Q: A tyrosine on a helix near the start of the target's chain marks this site, with a stretch of strand alongside. The target is a bacterial tRNA-specific adenosine deaminase: MTDPLIDYDLHWMGRAIELAQSAAMADEVPVGAVIVRHGMMIGGAANQRECLHDPTAHAEMIAITQAAAAIEDWRLEEATLYVTLEPCLMCAGAILQARVPRVVFGASDAKAGAVTSLYQVLNDPRLNHQCEVTSGVMADRCGRMLTEFFASKRAMGKK

The starting design is an 80-residue minibinder: GEEEYRRRIASYKRQEEVLRVKLAPVFEELKAAVGRDAEGAEAQSLRRQMRAILNASLGLYFQINANKAALREAERRRRQ

Backbone model:
């Protein structure tokens, strides 16, 4: 059964994947994120930890900052965050602080994921905000990007 | 200068609003068309329309950000 929302999510995850690919070309871990409100992109970034020398420069963190600036509000109401890899604990916390109502992610992150893997912080009823979560959108492609990136770095002796 | 960058940003934001208004009915029509025949010509045509609107909005996003960056740089130079 095809759902029109899935076509919409595939479009925006495709944009996040393009950002992730640009990160790989810059020798960054290929994670990309976009933030969309009312069908319009209001933030988009790739992982930039290496080039910014900033351990918190994850795609989600940069995209959230951009989106808040674009709408001139710290609350990202009516927005959806698309990200190619399950958010870590830091980014999940930032998502909650930004009051993002919906998060869509691609590949799971068994080692660091805070949404469905290690923790389930985006729908914890003890918090004053919860997110709608959609997982697995283009998961195979998102996961292959990461696998290929790290395999390439091992083959070149760069890890 | 700065005033030109501000005018461009305002114009692009008006274009974004036009696209937002166009998107809502296309998405509703696509939902109905998918319900009838998800792989039919009507659904495929509406998917193309939706993609075109979303792609145009992405182009506006990049234009807005480019002009905002130029505006911030111009403001920085004026102050110091």

How do the two meet?

A: The structures and outcomes here all come from computational prediction, and none is measured in an assay. The binder's first helix sets Phe27 against that tyrosine, the target's Tyr8. From its second helix, Arg47 pairs with target Asp7, Leu54 lies against target Tyr8, His11, Trp12 and Gly39, and Tyr61 rests along the strand. Each mutant is compared with the parent, meaning the best design so far.

Q: Is there any binding penalty from changing arginine 20 to isoleucine?

A: None is predicted, and no bonus either, so the parent stays. Arg20, on the binder's first helix, lies against His38 in a target loop. Isoleucine keeps that contact and adds target Met40, which binder Leu19 now meets too, but the extra packing brings no clear benefit here.

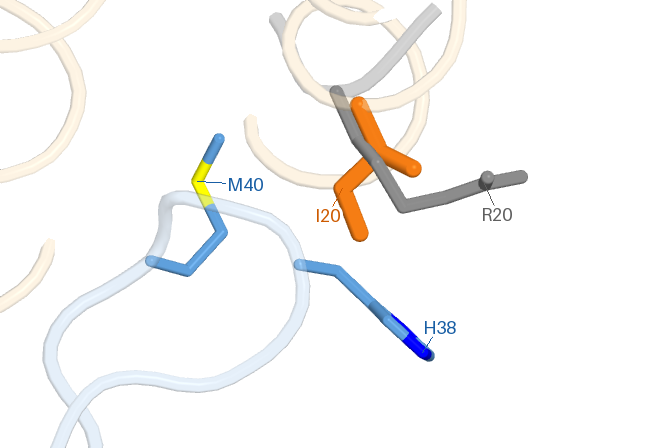
Arginine 20 to isoleucine, with the old side chain in gray, the new one in orange, and target His38 and Met40 in blue. These views use one predicted model apiece and draw its polar contacts as dashes; the text goes by what most predictions agree on, which may be fewer bonds.

Q: After leucine 30 to glutamate, how well does this binder bind?

A: Probably less well than before, by the prediction. Binder Leu30 has no steady contact with the target, yet the mutant cannot be placed with confidence. A charge here may disturb the packing that supports the first helix.

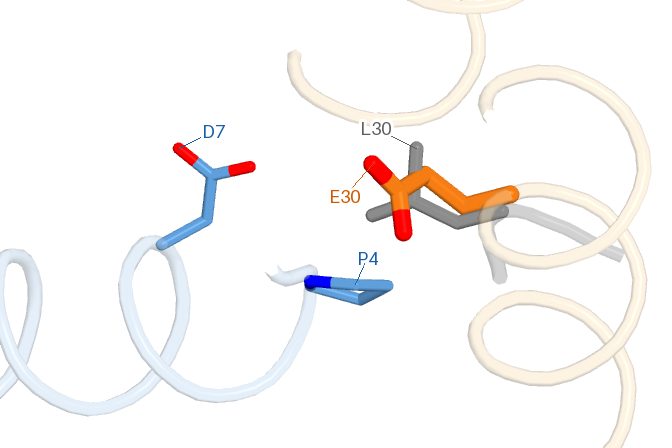
Leucine 30 to glutamate, overlaid on the parent's pose, with target Pro4 and Asp7.

Q: How does glutamate 16 to isoleucine fare against the parent?

A: It is predicted to fare worse. Glu16, on the binder's first helix, leans on target Met40, and with isoleucine no reliable binding arrangement emerges. A hydrophobic side chain would seem to suit methionine, so the contacts don't explain this result.

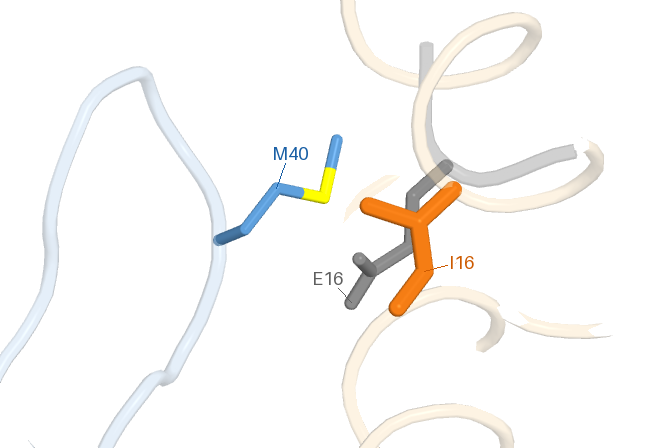
Glutamate 16 to isoleucine, with target Met40.

Q: Does arginine 47 to lysine strengthen the binder's hold?

A: No, predicted binding gets weaker. Binder Arg47 lies against target Asp7 and forms a salt bridge with it, whereas the mutant's position is uncertain. Lysine keeps the charge, so arginine's longer reach and broad, hydrogen-bonding tip may be what matters.

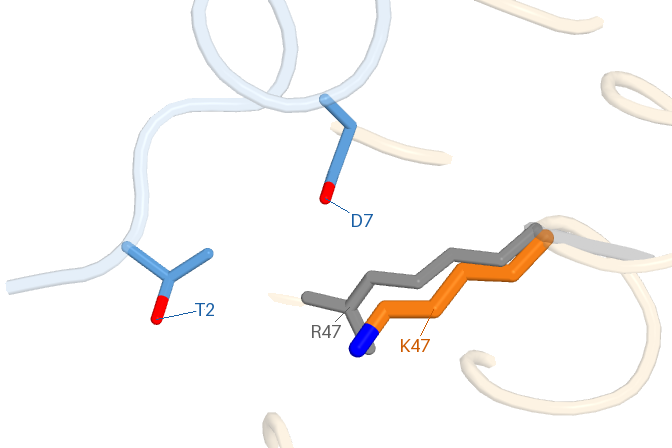
Arginine 47 to lysine, overlaid on the parent's pose, with target Thr2 and Asp7.

Q: Any penalty from leucine 30 to valine?

A: Yes, a predicted penalty. Although binder Leu30 has no lasting target contact to lose, the modelled complex again becomes unreliable. Since both glutamate and the smaller, hydrophobic valine fall short, leucine's particular hydrophobic shape may support the binder's fold.

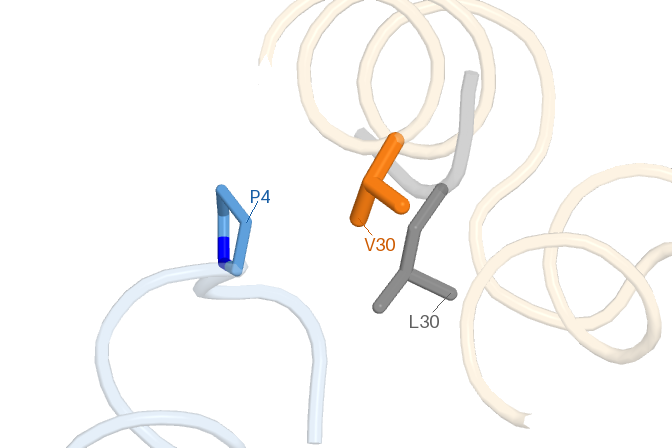
Leucine 30 to valine, with target Pro4.

Q: How well does it bind after lysine 31 to phenylalanine?

A: It is expected to bind less well. Lys31, on the binder's first helix, rests against target Pro4, and the mutant finds no convincing fit. A rigid ring may be awkward where a flexible chain lies comfortably.

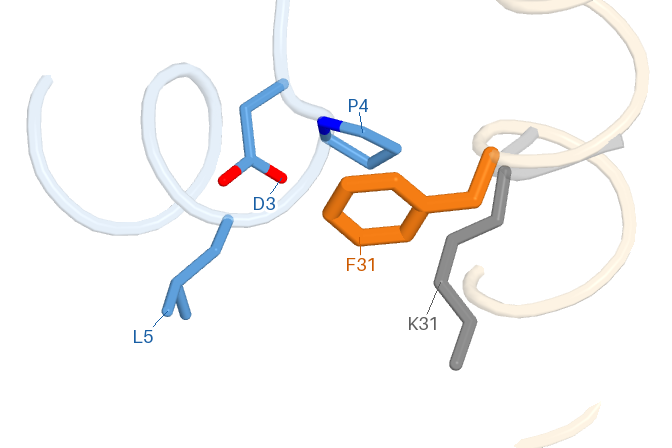
Lysine 31 to phenylalanine, overlaid on the parent's pose, with target Asp3, Pro4 and Leu5.

Q: Briefly, how does arginine 47 to methionine compare with the parent?

A: It fares worse in the prediction. Methionine cannot form the salt bridge to target Asp7, and the binder's placement becomes doubtful. Taken with the lysine mutant, this suggests that neither a long chain nor a positive charge is enough to replace arginine.

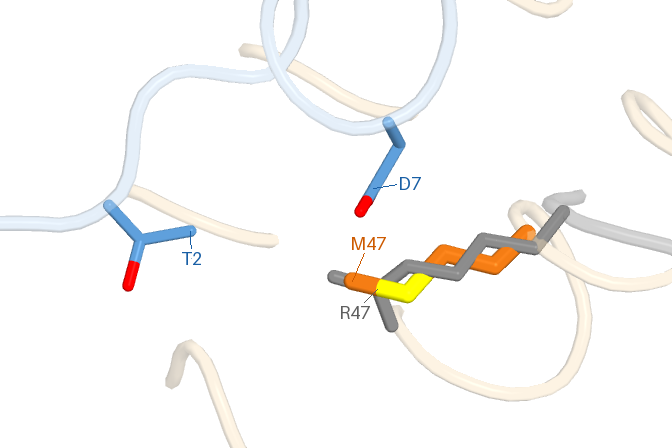
Arginine 47 to methionine, with target Thr2 and Asp7.

Q: Does serine 57 to tyrosine strengthen the hold on the target?

A: No, modelled binding weakens. Ser57, on the binder's second helix, hydrogen-bonds to the backbone of target Gly39 and touches target Met40. With tyrosine there is no dependable pose, perhaps because the helix passes too close to the target to admit a ring.

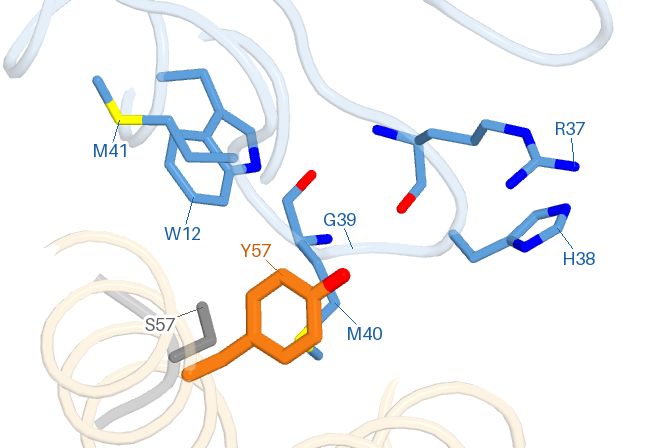
Serine 57 to tyrosine, overlaid on the parent's pose, with target Trp12, His38, Gly39 and Met40 among the residues drawn.

Q: Is there a binding penalty from phenylalanine 27 to methionine?

A: None; it's a large predicted bonus, and this mutant becomes the parent. Binder Phe27 contacts target Pro4, Leu5 and Tyr8, while methionine keeps only Tyr8, and binder Leu23 loses touch with target Gly39. Those losses alone don't explain the gain, but removing a bulky ring may let the helices settle more comfortably.

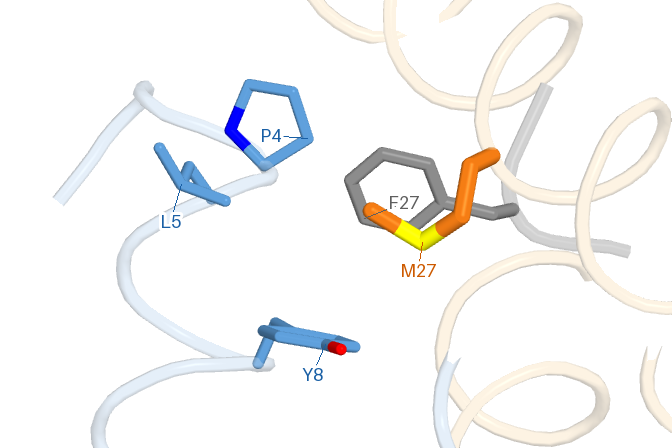
Phenylalanine 27 to methionine, with target Pro4, Leu5 and Tyr8.

Q: After methionine 27 to serine, how well does it bind?

A: Far less well, according to the prediction. Binder Met27 lies against target Tyr8, and the serine mutant has no trustworthy placement. Serine is probably too small and polar for this hydrophobic spot.

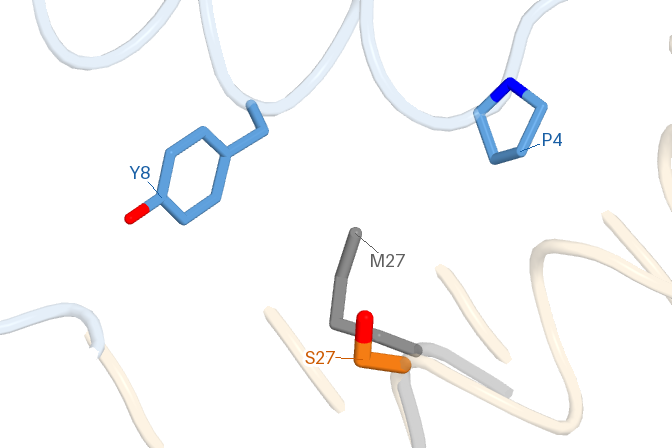
Methionine 27 to serine, overlaid on the parent's pose, with target Pro4 and Tyr8.

Q: How would you sum up arginine 20 to aspartate against the parent?

A: It is predicted to fare far worse. Binder Arg20 reaches target His38, but with aspartate the complex is no longer well defined. Aspartate holds its charge on a short side chain and is a poor helix former, and either feature could contribute.

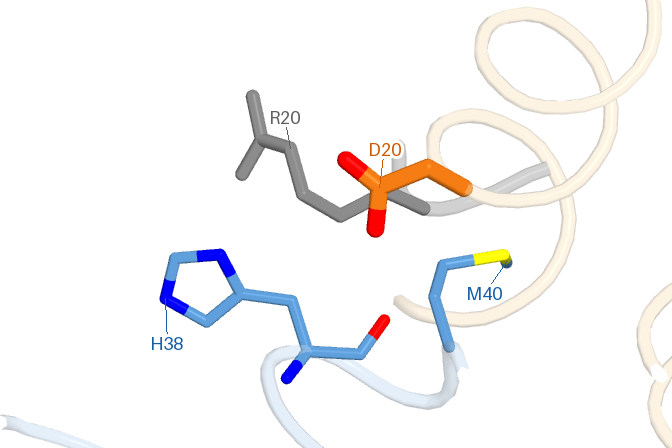
Arginine 20 to aspartate, with target His38 and Met40.

Q: Does methionine 27 to valine tighten the binder's grip?

A: No, predicted binding stays roughly where it is, and the parent keeps methionine. Valine gives up steady contact with target Tyr8, while binder Leu23 regains target Gly39. A moderately sized hydrophobic residue at binder position 27 may therefore matter more than touching the tyrosine itself.

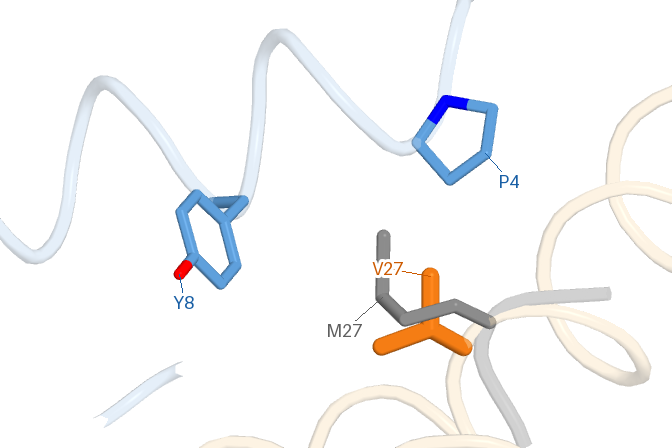
Methionine 27 to valine, with target Pro4 and Tyr8.

Q: With Met27 in the binder, is there any penalty from arginine 20 to isoleucine?

A: None; this time it's a predicted bonus, and the mutant becomes the parent. As before, isoleucine keeps arginine's contact with target His38 and adds target Met40, a good hydrophobic partner. The same edit makes little difference alongside binder Phe27, so its value seems to depend on how the rest of the helix sits.

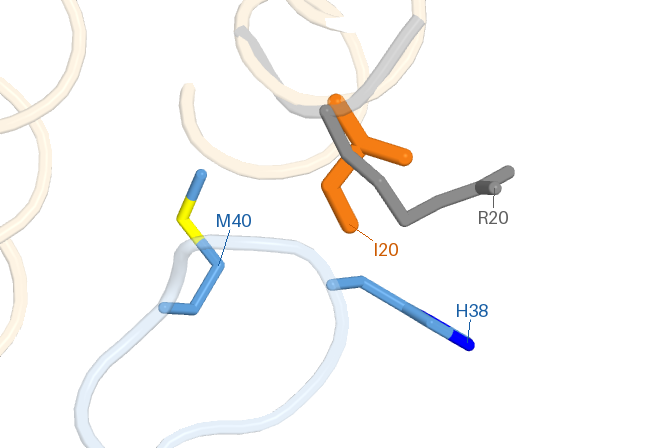
Arginine 20 to isoleucine, with target His38 and Met40.

Q: After leucine 54 to alanine, how well does it bind?

A: It is expected to bind far less well. Leu54, on the binder's second helix, nestles among target Tyr8, His11, Trp12 and Gly39, and the alanine mutant cannot be positioned reliably. A lone methyl group probably leaves a gap among those aromatic side chains, where leucine spans the target's helix and the neighbouring loop.

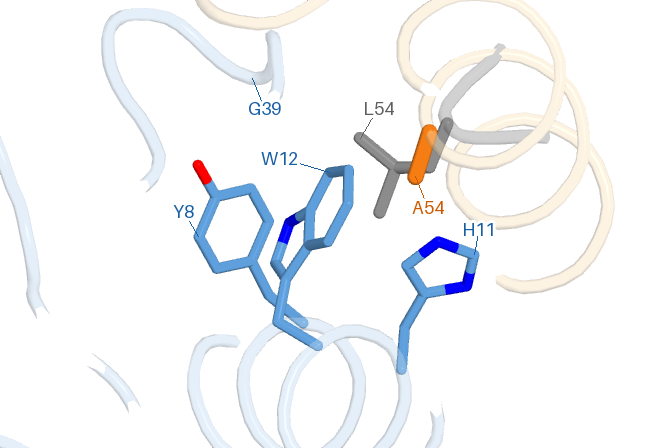
Leucine 54 to alanine, overlaid on the parent's pose, with target Tyr8, His11, Trp12 and Gly39.

Q: In short, how does isoleucine 20 to glutamate fare against the parent?

A: About equally in the prediction, so isoleucine stays. Glutamate loses target Met40 but still lies against target His38 and adds a hydrogen bond to it. That polar contact may offset the lost packing, something the shorter aspartate may be unable to do.

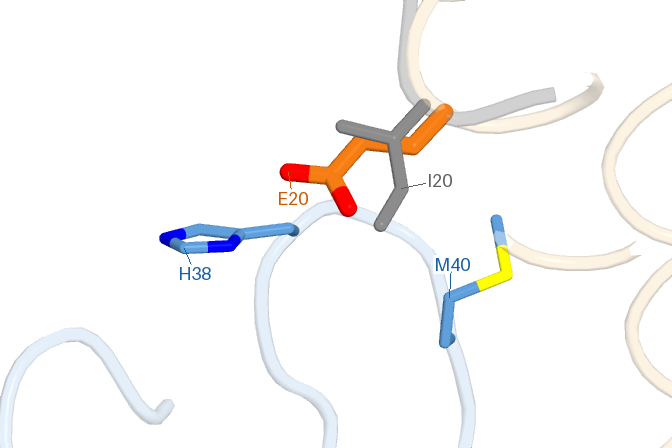
Isoleucine 20 to glutamate, with target His38 and Met40.

Q: Does serine 57 to glycine strengthen how the binder holds the target?

A: Yes, it strengthens predicted binding, and the mutant becomes the parent. Glycine gives up serine's hydrogen bond to the backbone of target Gly39 and only grazes target Met40, but binder Leu58 now reaches target Trp12. Removing the side chain may let the second helix sit closer, which would also fit the poor showing of tyrosine here.

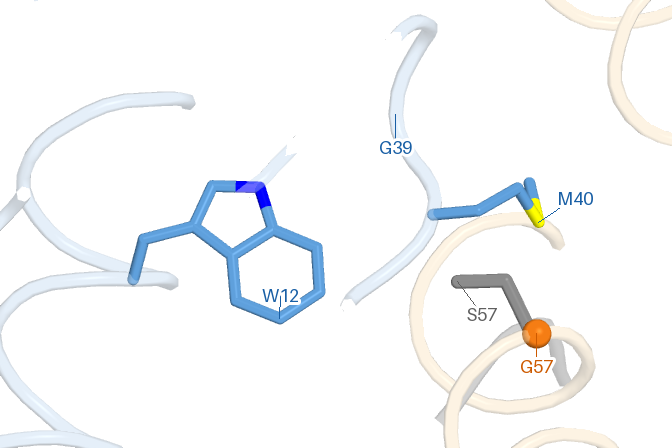
Serine 57 to glycine, with target Trp12, Gly39 and Met40.

Q: Any binding penalty from glutamate 16 to glutamine?

A: None is predicted, nor any bonus, so the parent is unchanged. Binder Glu16 only brushes target Met40 in this parent. Glutamine rests against it more fully, while binder Leu58 loses target Trp12. The two changes may cancel, and the negative charge seems dispensable.

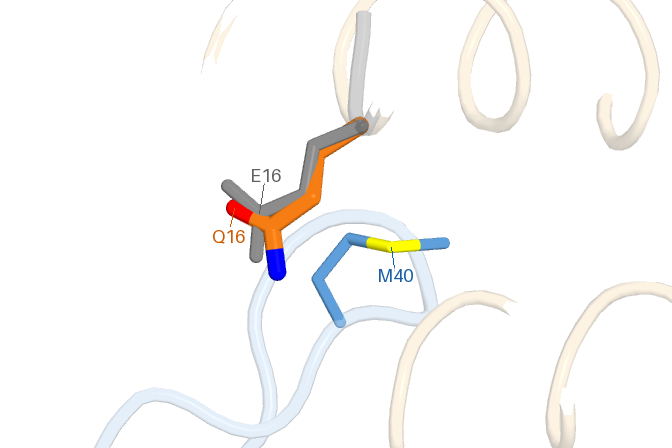
Glutamate 16 to glutamine, with target Met40.

Q: How well does it bind after alanine 38 to threonine?

A: About as well as before, by the prediction, and alanine stays. Ala38 sits in a binder loop without any lasting target contact. Threonine just skims target Thr2, probably too lightly to matter.

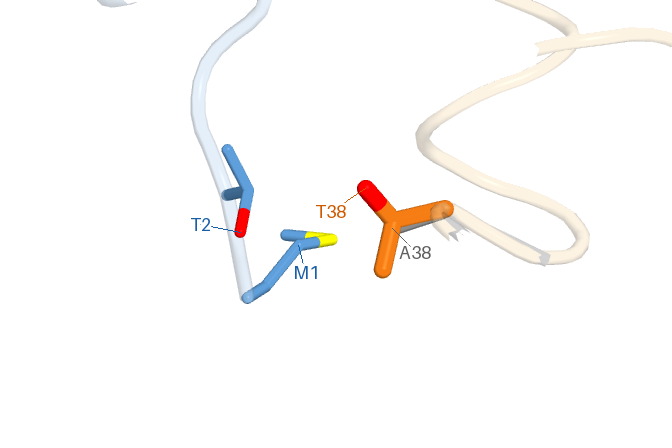
Alanine 38 to threonine, with target Met1 and Thr2.

Q: Which design ranks best overall?

A: The one carrying phenylalanine 27 to methionine, arginine 20 to isoleucine and serine 57 to glycine. Its interface is modelled with confidence, and it is predicted to bind far better than the starting design. Its sequence is: GEEEYRRRIASYKRQEEVLIVKLAPVMEELKAAVGRDAEGAEAQSLRRQMRAILNAGLGLYFQINANKAALREAERRRRQ

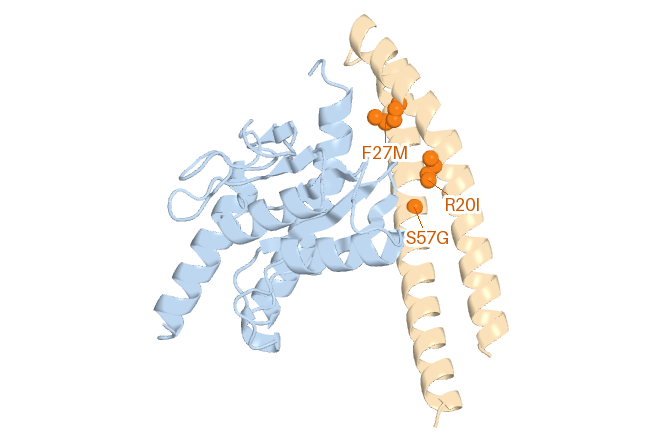
The whole final complex, with the target in pale blue, the binder in pale orange, and the side chains that differ from the start as orange spheres.

Q: What does this target want from a binder?

A: On the binder's second helix, the predictions favor arginine at 47 for the salt bridge to target Asp7, leucine at 54 among target Tyr8, His11 and Trp12, and glycine at 57 beside target Met40. Binder Met50, Leu58 and Tyr61 extend that surface from the target's helix to its strand, though no mutant tests them.

On the first helix, they favor a moderately sized hydrophobic residue at 27, methionine or valine. At 20, isoleucine against target His38 and Met40 does well, as does glutamate with its hydrogen bond to His38. They also favor keeping Leu30, despite its lack of steady target contact, along with Lys31 and either glutamate or glutamine at 16.

The choices they disfavor in the binder are aromatic rings at 27, 31 and 57, serine at 27, aspartate at 20, isoleucine at 16, glutamate or valine at 30, lysine or methionine at 47, and shrinking Leu54 to alanine.